# Reshaping a nanobody against a DUF2190 family protein

A lysine reaches out from a loop of the target, a DUF2190 family protein from Stomatobaculum longum, offering a positive tip, a greasy stem and backbone groups for hydrogen bonding. A nanobody was changed step by step against this site. Every structure and outcome here was computed, and none was measured.

Target: MTAMYEMRGEALDYKNETSADIKAGDIVTLGNKRIAVAGSDIDKNEVGAVHVTGVFAMPKKTASDVIAMGVPLFWDATGIALSGTVEAGYAAAASKAGELTVKVKLVG

Starting nanobody: QVQLQESGGGLVQPGGSLRLSCAASGSLSNFVILGWYRQAPGKQRELVAAIFLDGSTDYADSVKGRFTISRDNAKNTVYLQMNSLKPEDTAVYYCTALAMRNLPEYWGQGTQVTVSS

Backbone model:
Amino acid sequence: MTAMYEMRGEALDYKNETSADIKAGDIVTLGNKRIAVAGSDIDKNEVGAVHVTGVFAMPKKTASDVIAMGVPLFWDATGIALSGTVEAGYAAAASKAGELTVKVKLVG
Amino acid sequence: QVQLQESGGGLVQPGGSLRLSCAASGSLSNFVILGWYRQAPGKQRELVAAIFLDGSTDYADSVKGRFTISRDNAKNTVYLQMNSLKPEDTAVYYCTALAMRNLPEYWGQGTQVTVSS
Repeated sequence: MTAMYEMRGEALDYKNETSADIKAGDIVTLGNKRIAVAGSDIDKNEVGAVHVTGVFAMPKKTASDVIAMGVPLFWDATGIALSGTVEAGYAAAASKAGELTVKVKLVG
Repeated sequence: QVQLQESGGGLVQPGGSLRLSCAASGSLSNFVILGWYRQAPGKQRELVAAIFLDGSTDYADSVKGRFTISRDNAKNTVYLQMNSLKPEDTAVYYCTALAMRNLPEYWGQGTQVTVSS
């Protein structure tokens, strides 16, 4: 047997190794591959929980993007983009051109 | 509570220029998106230009090459430089901001721009 059940995995322990405190609701990156959302404040060098499931409103990187429900989404530093290397999830609802946010369903 | 105050609107001839200003009551670093929208009579509001915290910009196709969004962090002010104005640019222009915390959207009261010969 090469795998054993550990937990449901809706939230993960995350150690804040950055130079700044993390606030609840902040977006963090996991290995520059995907995002999670801080479930609480996580001071420097502390461990806290980050959400890897759920639906969250996030800013669009390009406000003019038209995003249909289900479209794959990526995180680009300060906003959600239609392409990139850091996975955010997919659109939980459509976002019209000129709307500043999109509802993102995290992949987890 | 954030306040956005627009200025610089007015009447201008086709081919002319105007510069809109939007003064924010707090630091621009508190906003992930700052932008300009416009609404002509009987039309839906549309995005004109946006500037992001990282300095990147986004423009409506109808204004690319003619309009430039910029900001002055020291003055907490966002600008829209509008060149080569056309009658189709006639609208009320609104300054908008999306705050970083909890993502509330703030809007100014609007400033009228009229392009007419």

Numbering is sequential along each chain, with no antibody scheme applied. Initially, the binder's CDR2 met the target's K61–S64 loop, CDR1 and CDR3 covered target P59 and L100, and the framework touched target G98. Each variant was built on, and compared with, the best design so far.

## Target L100 and the K61–S64 loop

The first variant was E105D, and the prediction was much weaker binding. The binder's E105, in CDR3, had rested against target L100, and the variant could not be placed reliably. Aspartate is one carbon shorter, so it may have offered the leucine less surface while drawing the charge closer.

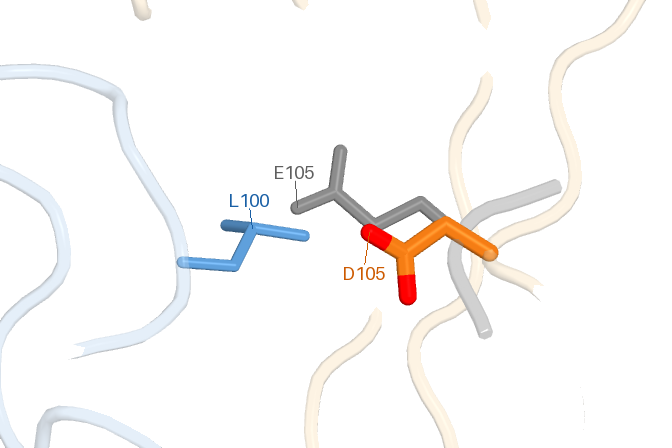
E105D laid onto the earlier pose near target L100, with the old side chain gray, the new one orange and target residues blue. Throughout, dashed lines are the polar contacts of just the one model drawn; the text goes by what most predictions agree on, which may be fewer bonds.

The thing to know about D58N is that it weakened the predicted interaction. D58, in CDR2, had leaned on target T62 and hydrogen-bonded to S64 and to the backbone of A63 and S64. Asparagine keeps the shape but loses the charge that suits backbone NH groups, and no dependable pose emerged.

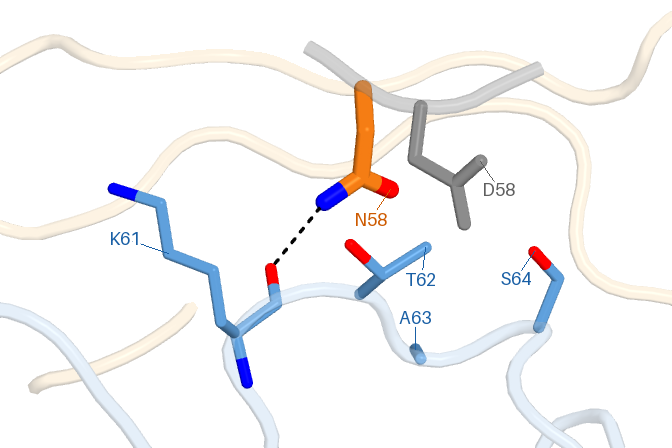
D58N beside target K61, T62, A63 and S64.

With E105Q, the modelled binder gripped the target better. Glutamine still lay against target L100, although binder Y37 lost touch with L100 and binder L98 with P59. Keeping the length while removing the charge plausibly suited a nonpolar neighbor. E105Q was carried forward.

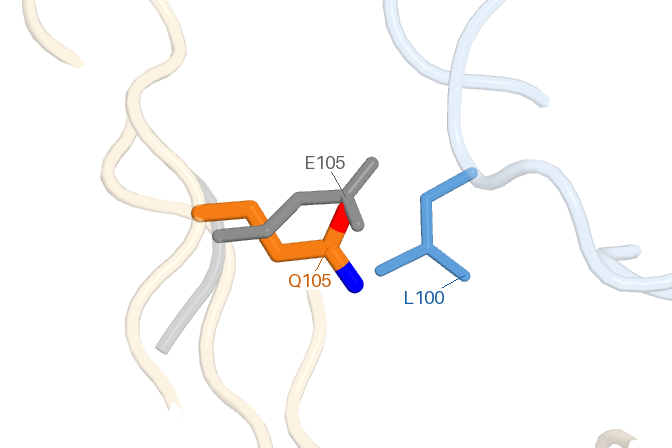
E105Q beside target L100.

Had D58L been adopted, the expected hold would have been far weaker. No reliable pose was found. Leucine is branched and greasy, and cannot supply the hydrogen bonds aspartate made to the target loop.

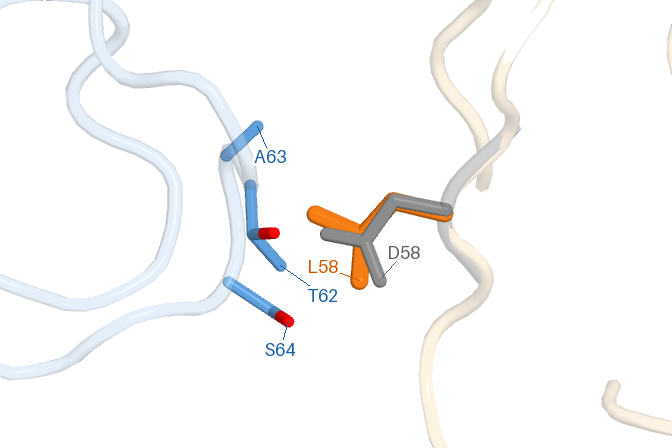
D58L laid onto the earlier pose near target T62, A63 and S64.

## Around target P59

F52H/Q105P: predicted binding deteriorated. In CDR2, F52 had touched target K61, and histidine kept that contact while hydrogen-bonding to T78 and the K60 backbone. P105 still met target L100, but binder L103 lost M58 and P59. Proline may have distorted CDR3, though the two changes were not separated.

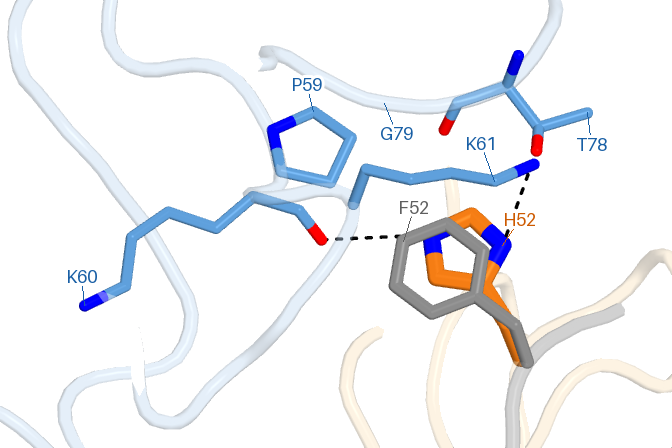
F52H among target P59, K60, K61, T78 and G79.

For V32R/D58L, the prediction was a steep fall in binding. V32, in CDR1, had sat against target P59, an awkward place for a long, charged arginine. The complex was again uncertain, but D58L had done that alone, so the arginine's share was unknown.

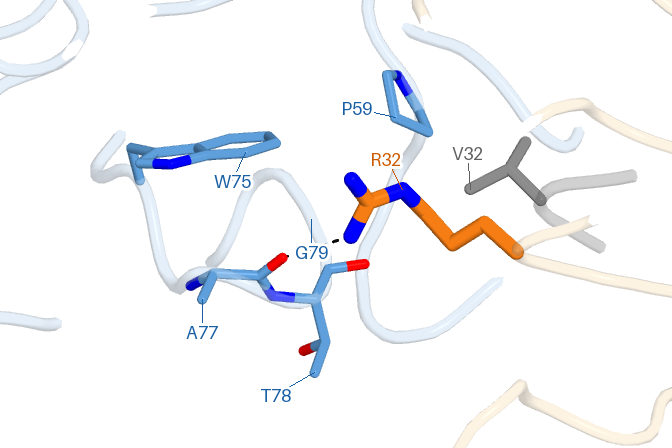
V32R near target P59, W75, A77 and T78.

L98W/R101E greatly weakened the modelled interaction and left no trustworthy pose. In CDR3, L98 had nestled against target L100 and T101, while R101 formed a salt bridge with target D26. Tryptophan could have crowded the former site, and glutamate could have repelled D26.

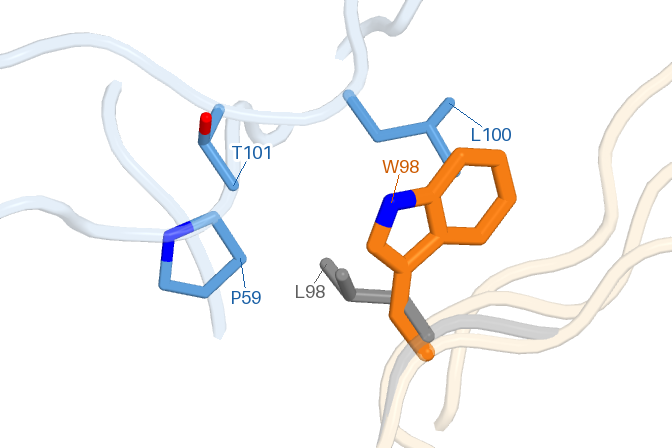
L98W laid onto the earlier pose near target P59, L100 and T101.

## Where CDR1 and CDR2 meet the target

With A50T, the predicted grip improved. Alanine in CDR2 had only grazed target A63, whereas threonine settled against it, probably filling a small gap. A50T was kept.

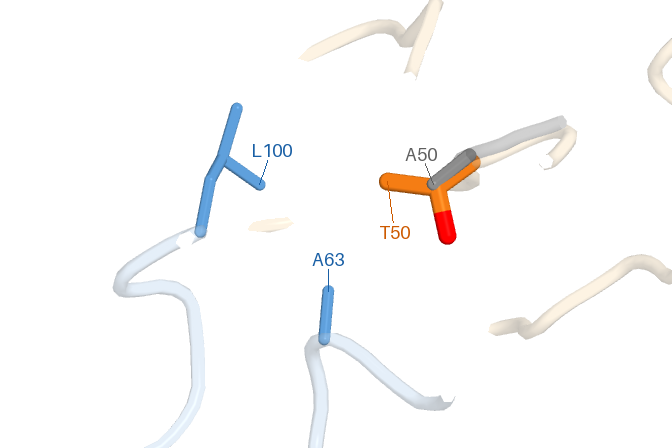
A50T near target A63 and L100.

Adopting F52N/S56H meant a much tighter expected hold. By now F52 lay across target P59, K60, K61, T78 and G79, and asparagine traded that spread for a hydrogen bond to the K61 backbone. S56 had scarcely reached K61, but histidine lay against it and hydrogen-bonded to its backbone and to T62.

Elsewhere, binder V32 and D54 gained contact with target T78, and binder I33 with P59. A smaller residue at 52 and a longer one at 56 may have let CDR2 wrap the loop more closely. Neither was tested alone, and both were carried forward.

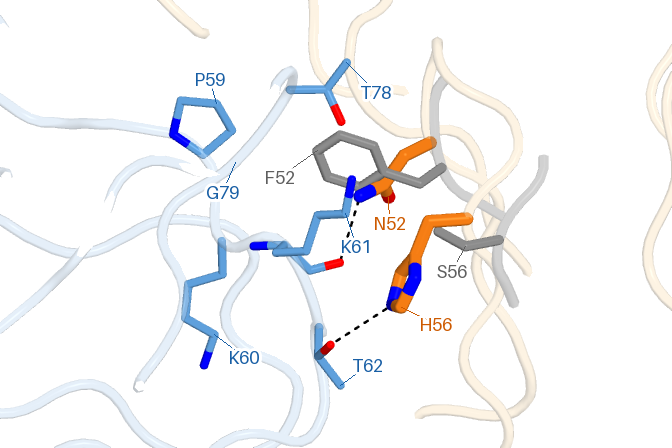
F52N/S56H around target P59, K60, K61, T62 and T78.

I33P: computed binding dropped sharply. Isoleucine in CDR1 had spanned target P59 and L100, but proline reached only L100, and binder H56 lost its bond to the K61 backbone. Proline's short reach and constrained backbone may both have contributed.

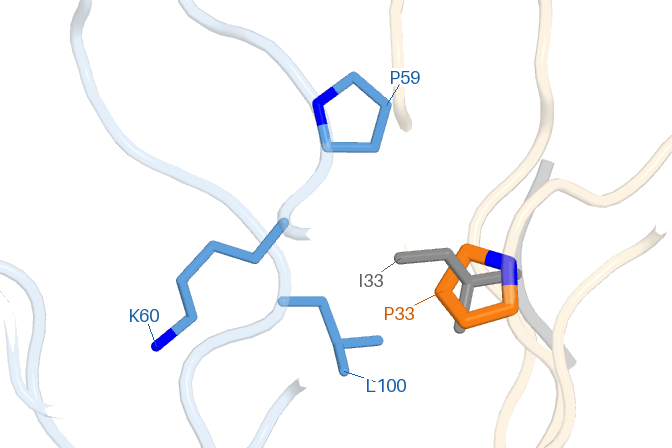
I33P near target P59, K60 and L100.

D58F drew a prediction of reduced binding. The ring touched target T62 and S64 but made none of aspartate's hydrogen bonds. Binder T50 also lost A63, and H56 its K61 backbone bond, suggesting that the bulk nudged CDR2 away.

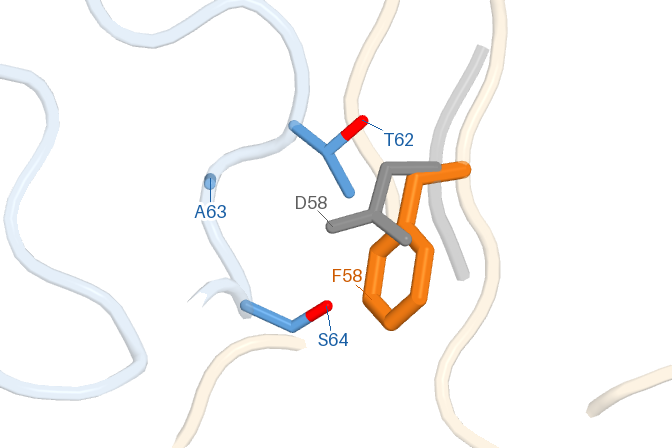
D58F beside target T62, A63 and S64.

## From target D26 across to T78

R101S left the predicted interaction essentially alone. Arginine had paired with target D26 and hydrogen-bonded to the A24 backbone, while serine made no lasting contact. Those bonds apparently added little, as often happens when water competes for charged groups.

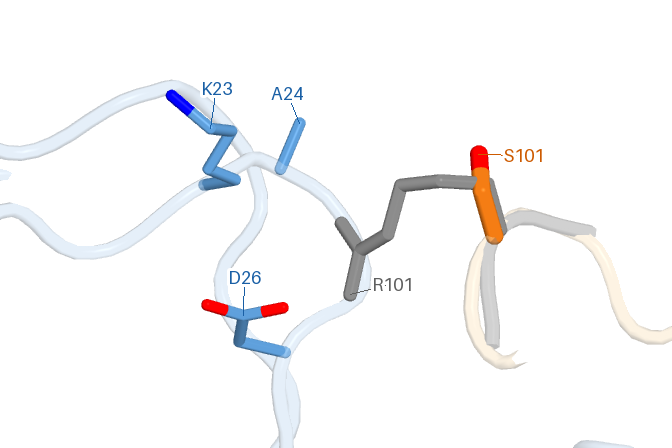
R101S near target K23, A24 and D26.

With T50I, the modelled grip was worse. Isoleucine touched target A63 as threonine had, but binder I33 lost P59. Since threonine also beat alanine, the space probably suited an intermediate size.

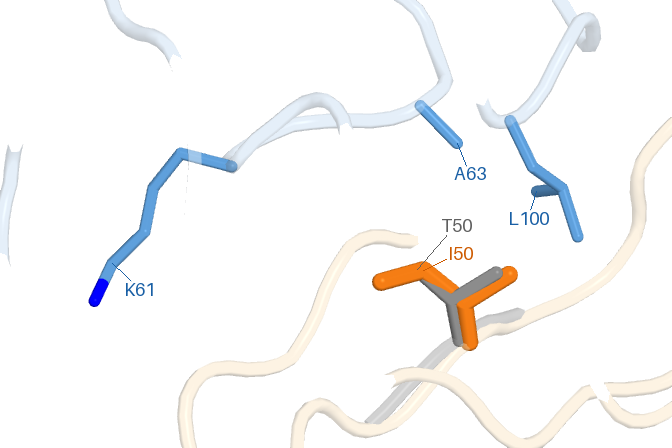
T50I near target K61, A63 and L100.

Had D58N/L103I been adopted, the target would have been held more weakly, by prediction. N58 kept target T62 and the S64 hydrogen bond but lost both backbone bonds. In CDR3, L103 had covered target A57, M58 and P59, whereas isoleucine touched only T101. D58N had already fared worse alone, so the cost of L103I remained unclear.

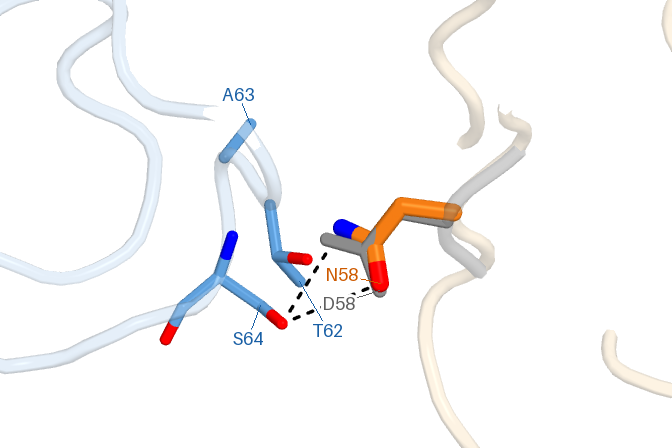
D58N beside target T62, A63 and S64.

L53R: predicted binding held steady. Both side chains merely brushed target T78, so this CDR2 position seemed peripheral. Binder N52 gained a hydrogen bond to T78 while I33 lost P59, and the change was not kept.

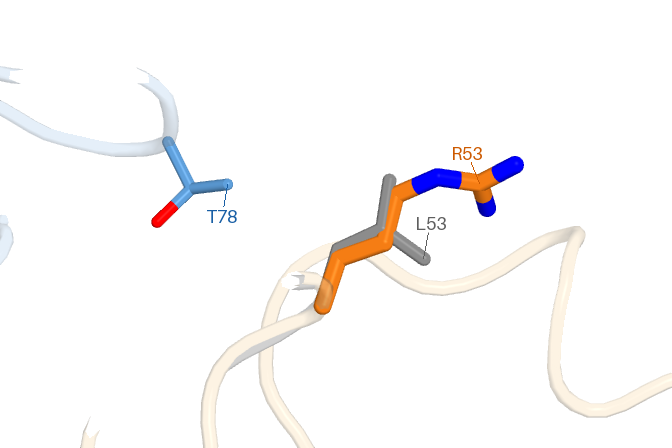
L53R near target T78.

## The T62–S64 backbone and the L100 patch

For D58A, the prediction was about the same binding. Alanine kept only the contact with target T62, while binder N52 gained hydrogen bonds to T78 and the K60 backbone. Aspartate's bonds were therefore dispensable in this design, perhaps because a small residue let CDR2 resettle. D58 stayed.

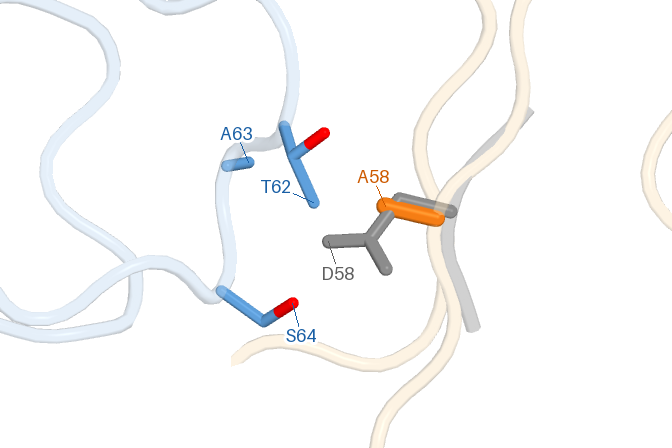
D58A beside target T62, A63 and S64.

D54Q/L98W severely weakened the computed interaction, and the pose was uncertain. D54, in CDR2, had formed a salt bridge with target K61 and a hydrogen bond with T78, and glutamine removed the charge. L98 had fitted against target P59, L100 and T101. Both variants containing L98W fared much worse, hinting at crowding, but neither isolated it.

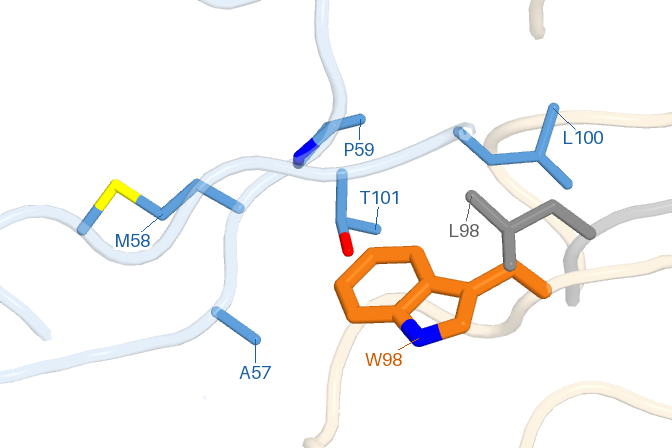
L98W near target A57, M58, P59, L100 and T101.

With D58H, the predicted grip slipped. Histidine touched target T62 and hydrogen-bonded to S64, but lost the backbone bonds. Binder T50 lost A63, and H56 lost its bonds to K61 and T62. As with phenylalanine, a ring seemed to unsettle its neighbors.

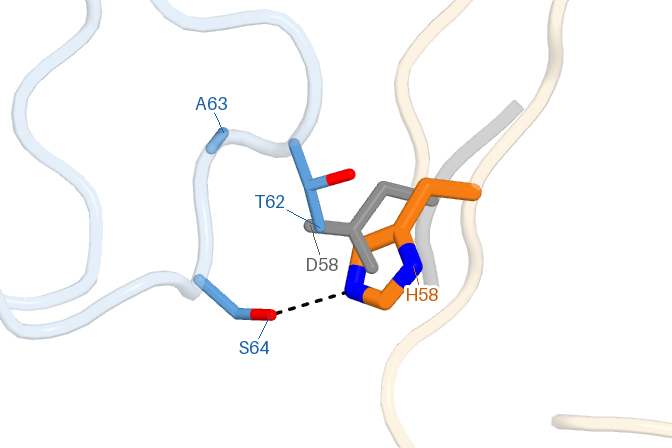
D58H beside target T62, A63 and S64.

## What this target wants

The best design overall carried A50T/F52N/S56H/E105Q. It had a confidently modelled interface and was predicted to bind far better than the start.

Final nanobody: QVQLQESGGGLVQPGGSLRLSCAASGSLSNFVILGWYRQAPGKQRELVATINLDGHTDYADSVKGRFTISRDNAKNTVYLQMNSLKPEDTAVYYCTALAMRNLPQYWGQGTQVTVSS

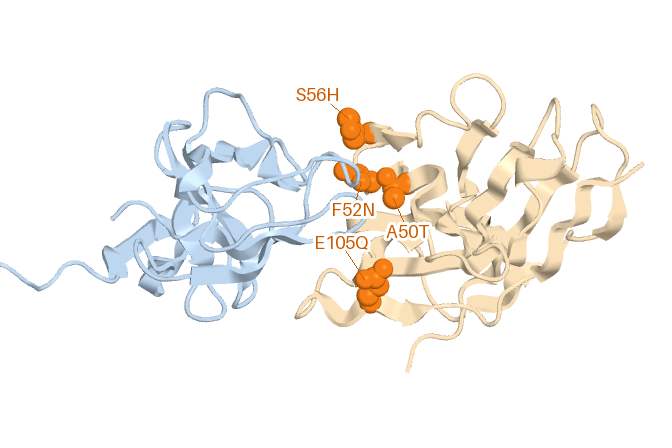
The final complex, with the target pale blue, the binder pale orange and the changed side chains as orange spheres.

The predictions favor a close, polar CDR2 around target K61–S64, with threonine at binder position 50 and N52 and H56 together bonding to the K61 backbone. D54 supplies the lysine's counter-charge, though its value was not isolated. Position 58 favors aspartate and tolerates alanine, but disfavors leucine and rings. Size alone cannot explain that pattern, since asparagine also fared worse.

Over target P59 and L100, the predictions favor keeping the aliphatic cover of binder V32, I33, L98 and L103, with direct evidence only for I33, and a neutral glutamine at 105. Positions 53 and 101 appear more forgiving. The changes to avoid are proline at 33, isoleucine at 50, aspartate at 105 and, more tentatively, tryptophan at 98.